Biochemist: The binder covers a long, largely hydrophobic surface running along the helices of a mobilization protein from Pseudomonadota.

The target sequence is MWVEELETRLNGAFQELERSVQQQQQIWRRDYQQLQQQLAQARQHEAQLCEQIEQLVTQLNAMDSSPARNPLLQKVKVISAHIDALAKDASNFVRSLP

The starting minibinder, 77 residues long, is MSEPAKILLRLIAILRAKLKKLRKLLDKIVEIVESLAEGGPEGGEPEKEYLENPIRNYDEIMKEVDELEKEVEEAEE

A model of the two together, with the target as the first chain:
Amino acid sequence: MWVEELETRLNGAFQELERSVQQQQQIWRRDYQQLQQQLAQARQHEAQLCEQIEQLVTQLNAMDSSPARNPLLQKVKVISAHIDALAKDASNFVRSLP
Amino acid sequence: MSEPAKILLRLIAILRAKLKKLRKLLDKIVEIVESLAEGGPEGGEPEKEYLENPIRNYDEIMKEVDELEKEVEEAEE
Repeated sequence: MWVEELETRLNGAFQELERSVQQQQQIWRRDYQQLQQQLAQARQHEAQLCEQIEQLVTQLNAMDSSPARNPLLQKVKVISAHIDALAKDASNFVRSLP
Repeated sequence: MSEPAKILLRLIAILRAKLKKLRKLLDKIVEIVESLAEGGPEGGEPEKEYLENPIRNYDEIMKEVDELEKEVEEAEE
């Protein structure tokens, strides 16, 4: 009967659509998990870099307090703060993703 | 080159390393946003403008680092 043929074709189309949606959702979930992993690794590496910066600043202050080098060290600190602010913005954006 | 200048250049190298890692994160975010836009979103499309500011800020910070490195090198001349 034509009704039974139409139902079979519709059910087949819905099953194909459902499969496609499920595959796309799995791709999105995997990509999101990878991003969260990369963010966690970046935070850990950032802490290591901050420790290195502190050690080098301490070395520089112990060696000499030349007036010409003080402004350069301040610029290093300002740029480091700009990098940290940008990293915070990126982290906030990731948390806002669906 | 003086020891203080070497330390400043090492600090600059660390700033560049932080920026390089941050750029990789920004590039990955762009990839995910573009994938969401292609996948038939369930609501609200990702705004492409939201990535314009972070990328522009990254470029500006890179310029500041380049200028600082030149200042350190010029101070040693």

Structural biologist: The binder lays two helices against that surface. Every structure and binding effect we discuss is computed, not measured. Each candidate carries binder mutations and is compared with the parent sequence, the best design so far.

Biochemist: What do L22W and L36E do?

Structural biologist: Together they rank worse. In the first helix, L22 touches target L86 and A87; tryptophan leaves L86, reaches L39, A42 and A90, and hydrogen-bonds to E46. Binder E36 still meets target W28, but puts a charge beside its ring. Either mutation could be responsible.

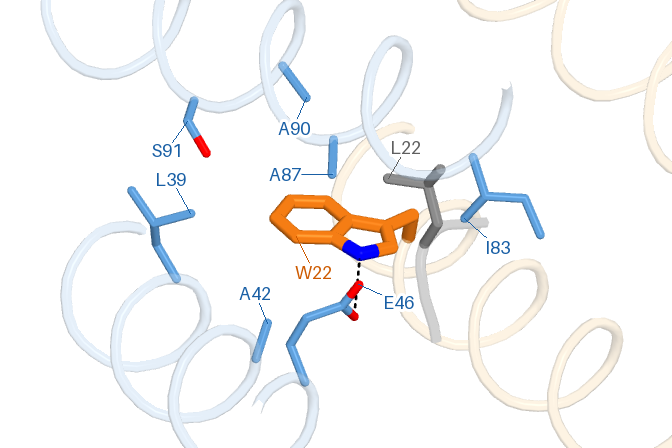
L22W near target L39, E46 and A87, with the old side chain gray, the new one orange and target residues blue. These views use one predicted model apiece and draw its polar contacts as dashes; a bond that most other predictions lack is treated as absent in the text.

Biochemist: And K18H?

Structural biologist: The predicted effect is negative. Histidine keeps the first-helix lysine's contacts with target E46, L49 and I83, but loses its salt bridges to E46 and D84. Short and mostly neutral, it probably suits that acidic pair poorly.

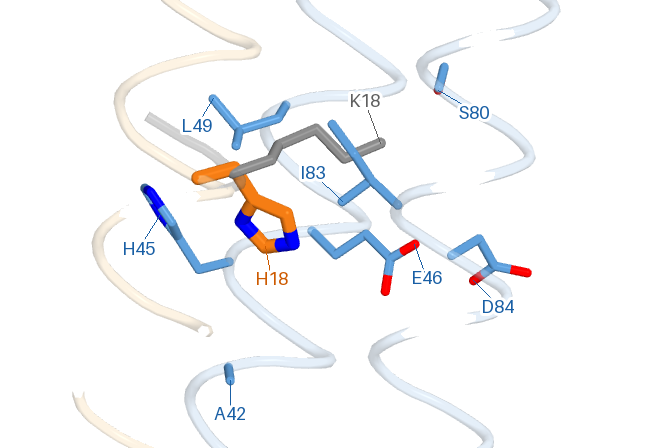
K18H with target E46, L49, I83 and D84.

Biochemist: How about L15F with N57T?

Structural biologist: They rank about level with the parent sequence. Phenylalanine keeps leucine's hold on target V76, I79, S80 and I83 and adds I53, while second-helix T57 settles against target L86. Binder K18 loses some packing, which may offset those gains.

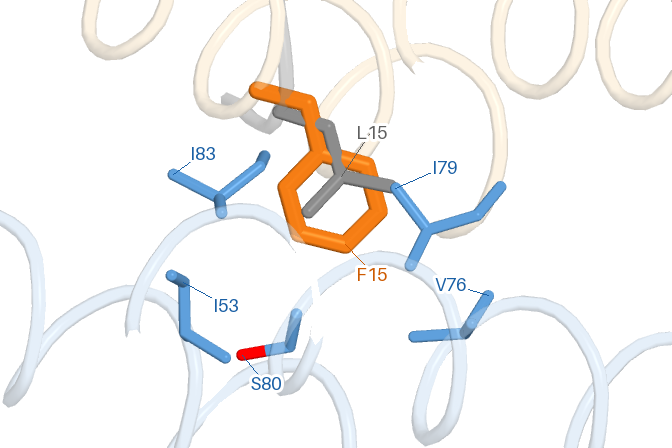
L15F among target I53, V76, I79 and I83.

Biochemist: E3Q with V33I?

Structural biologist: The predicted effect is neutral. At opposite ends of the first helix, position 3 still touches target M63 and position 33 still meets target F93. Both mutations are conservative and find no new partner.

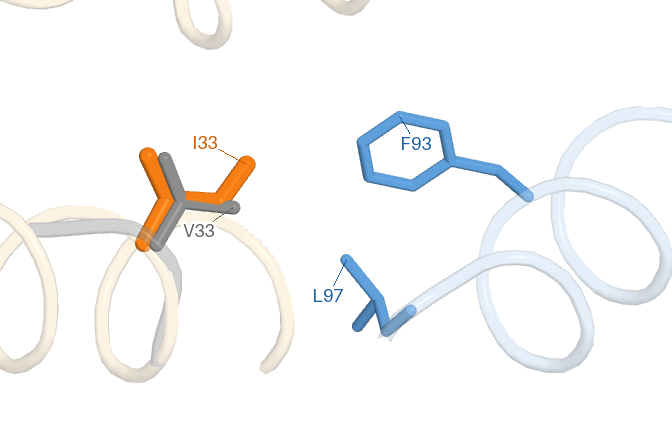
V33I beside target F93 and L97.

Biochemist: What about L8V and V72A?

Structural biologist: That pair is expected to hurt. Binder L8 spans target L60 and L72, whereas valine reaches only L72. Binder position 72 merely grazes target L72 before and after. Lost hydrophobic reach is plausible, though neither mutation is isolated.

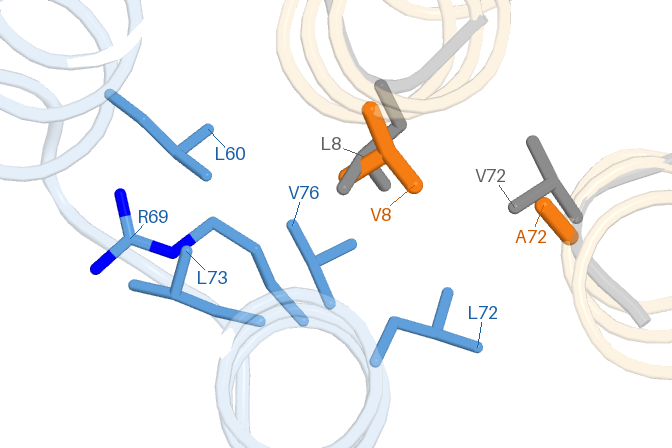
L8V and V72A near target L60 and L72.

Biochemist: L36N with V65W?

Structural biologist: They are computed to be strongly unfavorable. In the parent sequence, L36 rests on target W28 and second-helix V65 on target I79. The candidate has no reliable bound arrangement, so crowding by tryptophan or lost packing with asparagine remain guesses.

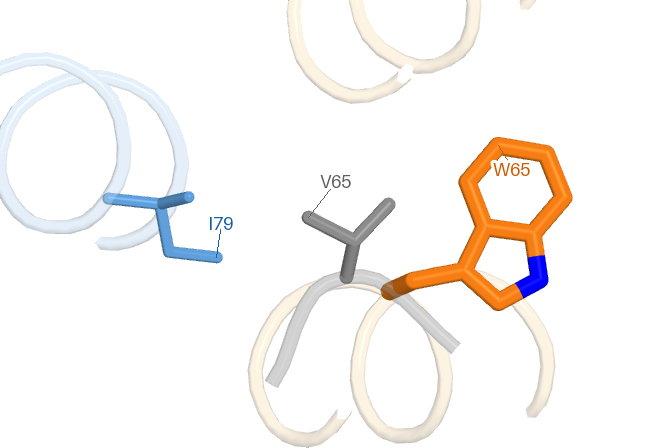
V65W, overlaid on the earlier design's pose, beside target I79.

Biochemist: What does R10K do?

Structural biologist: Its rank is essentially unchanged. Both side chains lie against target L56, presumably through their hydrocarbon stems.

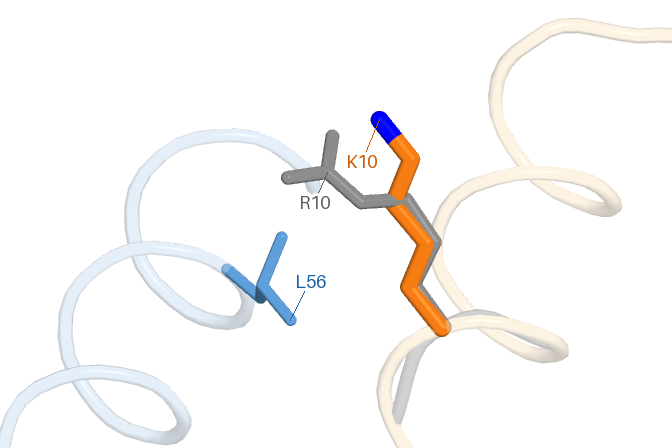
R10K beside target L56.

Biochemist: And R10Q with L19M?

Structural biologist: The predicted effect is negligible. Glutamine still touches target L56, suggesting that position 10 needs no charge. Methionine preserves leucine's contact with target I83, although binder V65 slips off target I79.

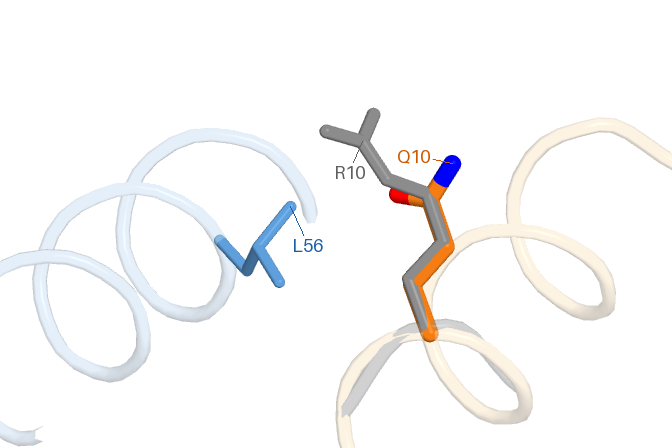
R10Q beside target L56.

Biochemist: How does I29V fare?

Structural biologist: It ranks much like the parent sequence. Late in the first helix, the smaller valine gives up target L35 but keeps F93 and V94, which apparently suffices.

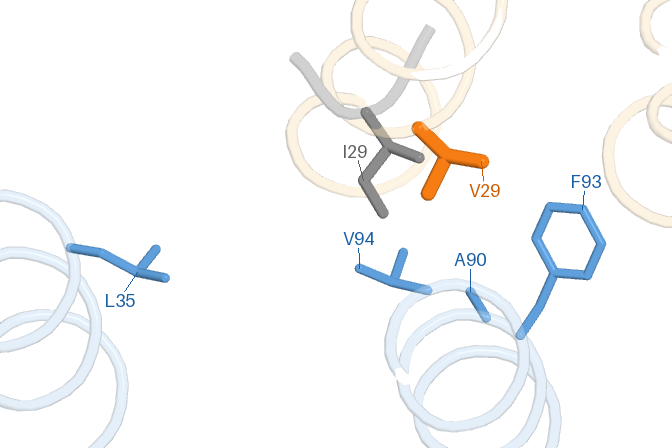
I29V with target L35, F93 and V94.

Biochemist: And K18R?

Structural biologist: It is expected to help, and this candidate becomes the parent sequence. Arginine retains lysine's packing and both salt bridges, to target E46 and D84, and adds a hydrogen bond to S80. Its broad charged group probably serves several partners at once, fitting histidine's poorer showing.

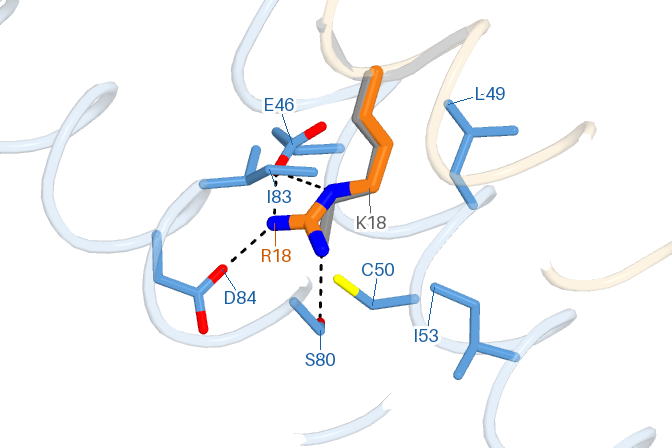
K18R among target E46, S80 and D84.

Biochemist: What about E3D with L15V?

Structural biologist: The predicted effect is strongly negative. Aspartate loses target M63, and valine only brushes the patch around target V76, I79 and I83 that leucine fills. Binder R18 also loses its bond to target S80. Both side chains may simply be too short.

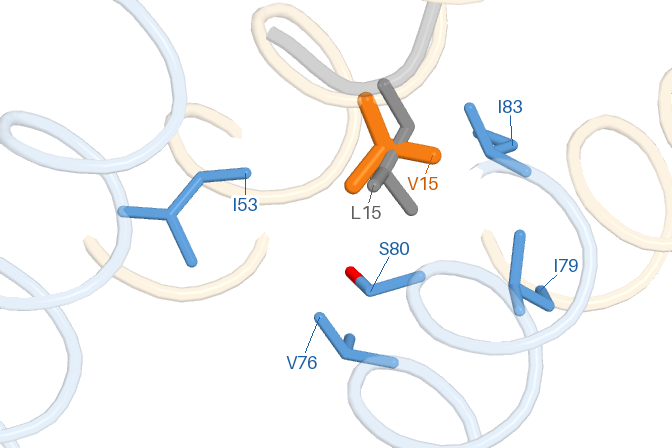
L15V facing target V76, I79 and I83.

Biochemist: I29V with L36Y?

Structural biologist: Together they are computed to be neutral. Valine this time keeps target L35 and F93 but leaves V94. Tyrosine stays on target W28, as leucine does, and also reaches P98, so a ring seems acceptable there.

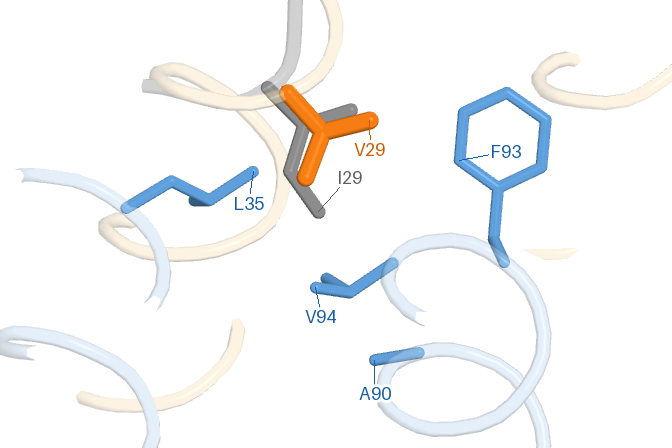
I29V near target L35, F93 and V94.

Biochemist: What happens with E47K?

Structural biologist: The rank hardly moves. This loop glutamate has no stable target partner, and lysine only skims target F93 and P98, so the charge reversal probably has little to act on.

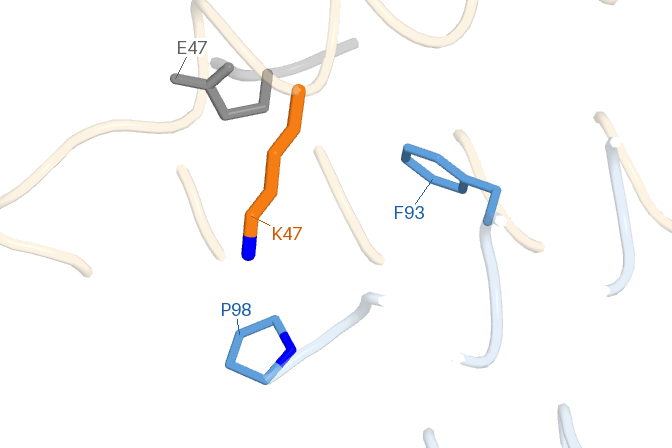
E47K near target F93 and P98.

Biochemist: And L11Y with V33I?

Structural biologist: They rank far worse. Binder L11 nestles among target I53, L56, V57 and V76; tyrosine keeps only I53 and V76. Binder I33 stays on target F93. Since V33I also appears in a neutral candidate, the likelier cause is a bulky, polar-tipped ring in an aliphatic pocket.

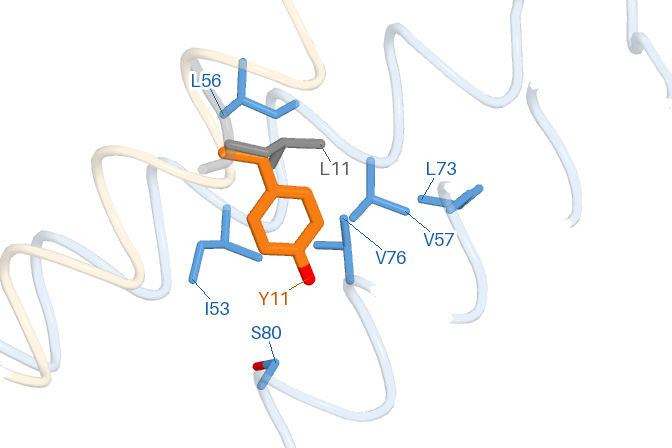
L11Y among target I53, L56, V57 and V76.

Biochemist: E3F with I7L?

Structural biologist: They are expected to hurt badly. Phenylalanine loses glutamate's contact with target M63. Binder I7 touches target L56, Q59, L60 and M63, but leucine keeps only L60. Shape may matter more than hydrophobicity here, though the blame cannot be divided.

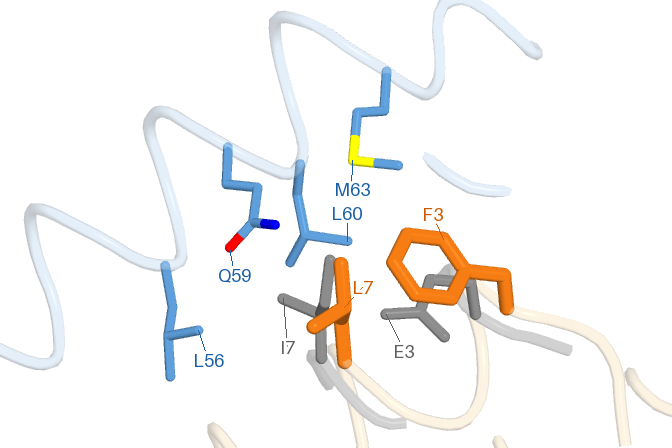
I7L and E3F near target L56, L60 and M63.

Biochemist: How about I29W and L51M?

Structural biologist: The combination is computed to be unfavorable. Tryptophan keeps target F93 but loses L35 and V94, while second-helix M51 lets go of F93. Thinner packing around that target ring may explain it.

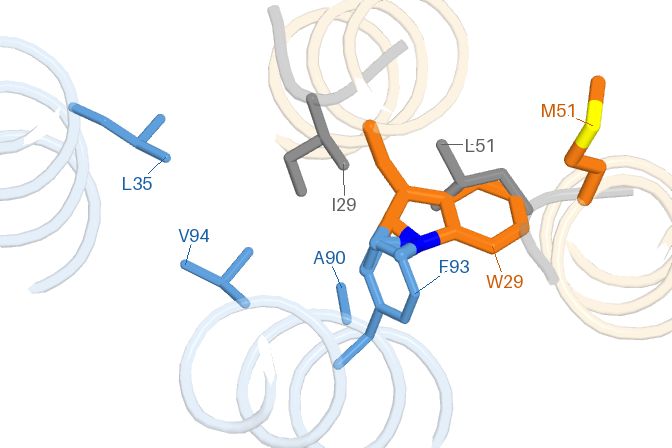
I29W and L51M around target L35, F93 and V94.

Biochemist: And P4D?

Structural biologist: It is expected neither to help nor to hurt. Near the binder's N-terminus, aspartate trades proline's contacts with target M63 and D64 for S65 and a salt bridge to R69. The exchange seems to balance out.

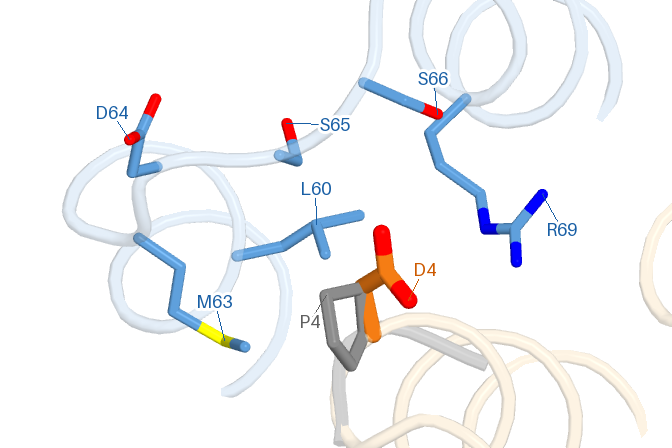
P4D near target M63, S65 and R69.

Biochemist: What about E3R with L11I?

Structural biologist: The predicted effect is positive, so both join K18R in the parent sequence. Arginine still touches target M63, and isoleucine keeps target I53, L56, V57 and V76. Neighboring contacts shift both ways, giving no clear explanation, and neither mutation earns the credit alone.

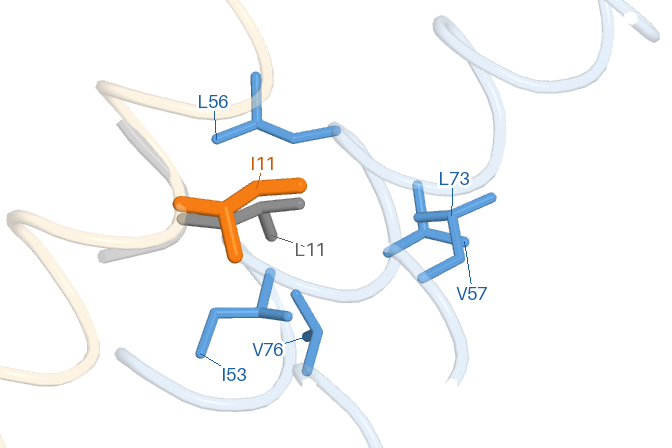
L11I among target I53, L56, V57 and V76.

Biochemist: And K21D?

Structural biologist: It ranks about the same and is not kept. First-helix K21 lies against target H45 and L49; aspartate replaces that packing with a hydrogen bond to H45, apparently an even trade.

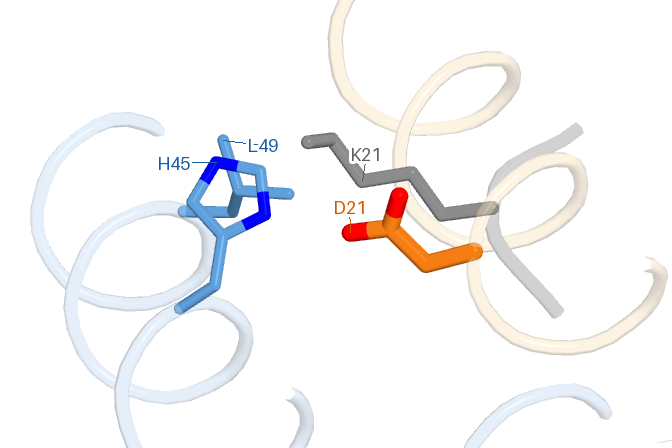
K21D beside target H45 and L49.

Biochemist: Which design comes out best?

Structural biologist: The one carrying E3R, L11I and K18R. It ranks better than the start, with a confidently predicted interface.

Its sequence is MSRPAKILLRIIAILRARLKKLRKLLDKIVEIVESLAEGGPEGGEPEKEYLENPIRNYDEIMKEVDELEKEVEEAEE

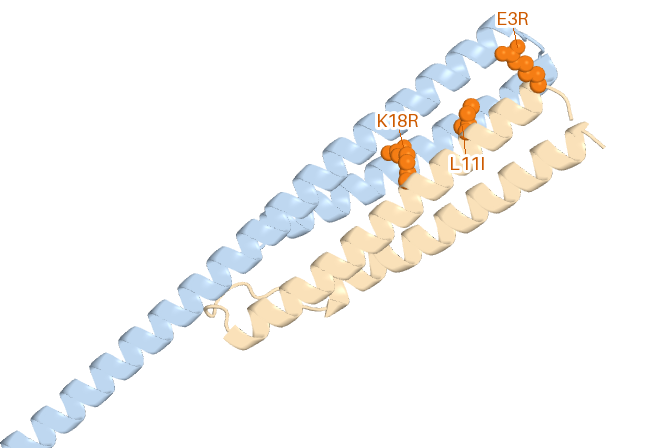
The final complex, with the target pale blue, the binder pale orange and the mutated side chains as orange spheres.

Biochemist: So what does this target want from a binder?

Structural biologist: The predictions favor a closely fitted hydrophobic stripe along the first helix: isoleucine at 7, leucine at 8, isoleucine or leucine at 11, and leucine or phenylalanine at 15. These cover target I53, L56, L60, L72, V76 and I83. At binder 18 they favor a long positive side chain, preferably arginine, between target E46 and D84.

Farther along, binder L22 meets target L86, isoleucine or valine at 29 joins L51 on target F93, and leucine or tyrosine at 36 covers target W28. In the second helix, I61, V65 and L68 line target I79 and its neighbors. Binder positions 4, 10, 21 and 47 appear tolerant, even of altered charge.

The predictions argue against histidine at 18. With less certainty, because these mutations come in pairs, they also disfavor valine at 8 or 15, leucine at 7, tyrosine at 11, and tryptophan at 22, 29 or 65.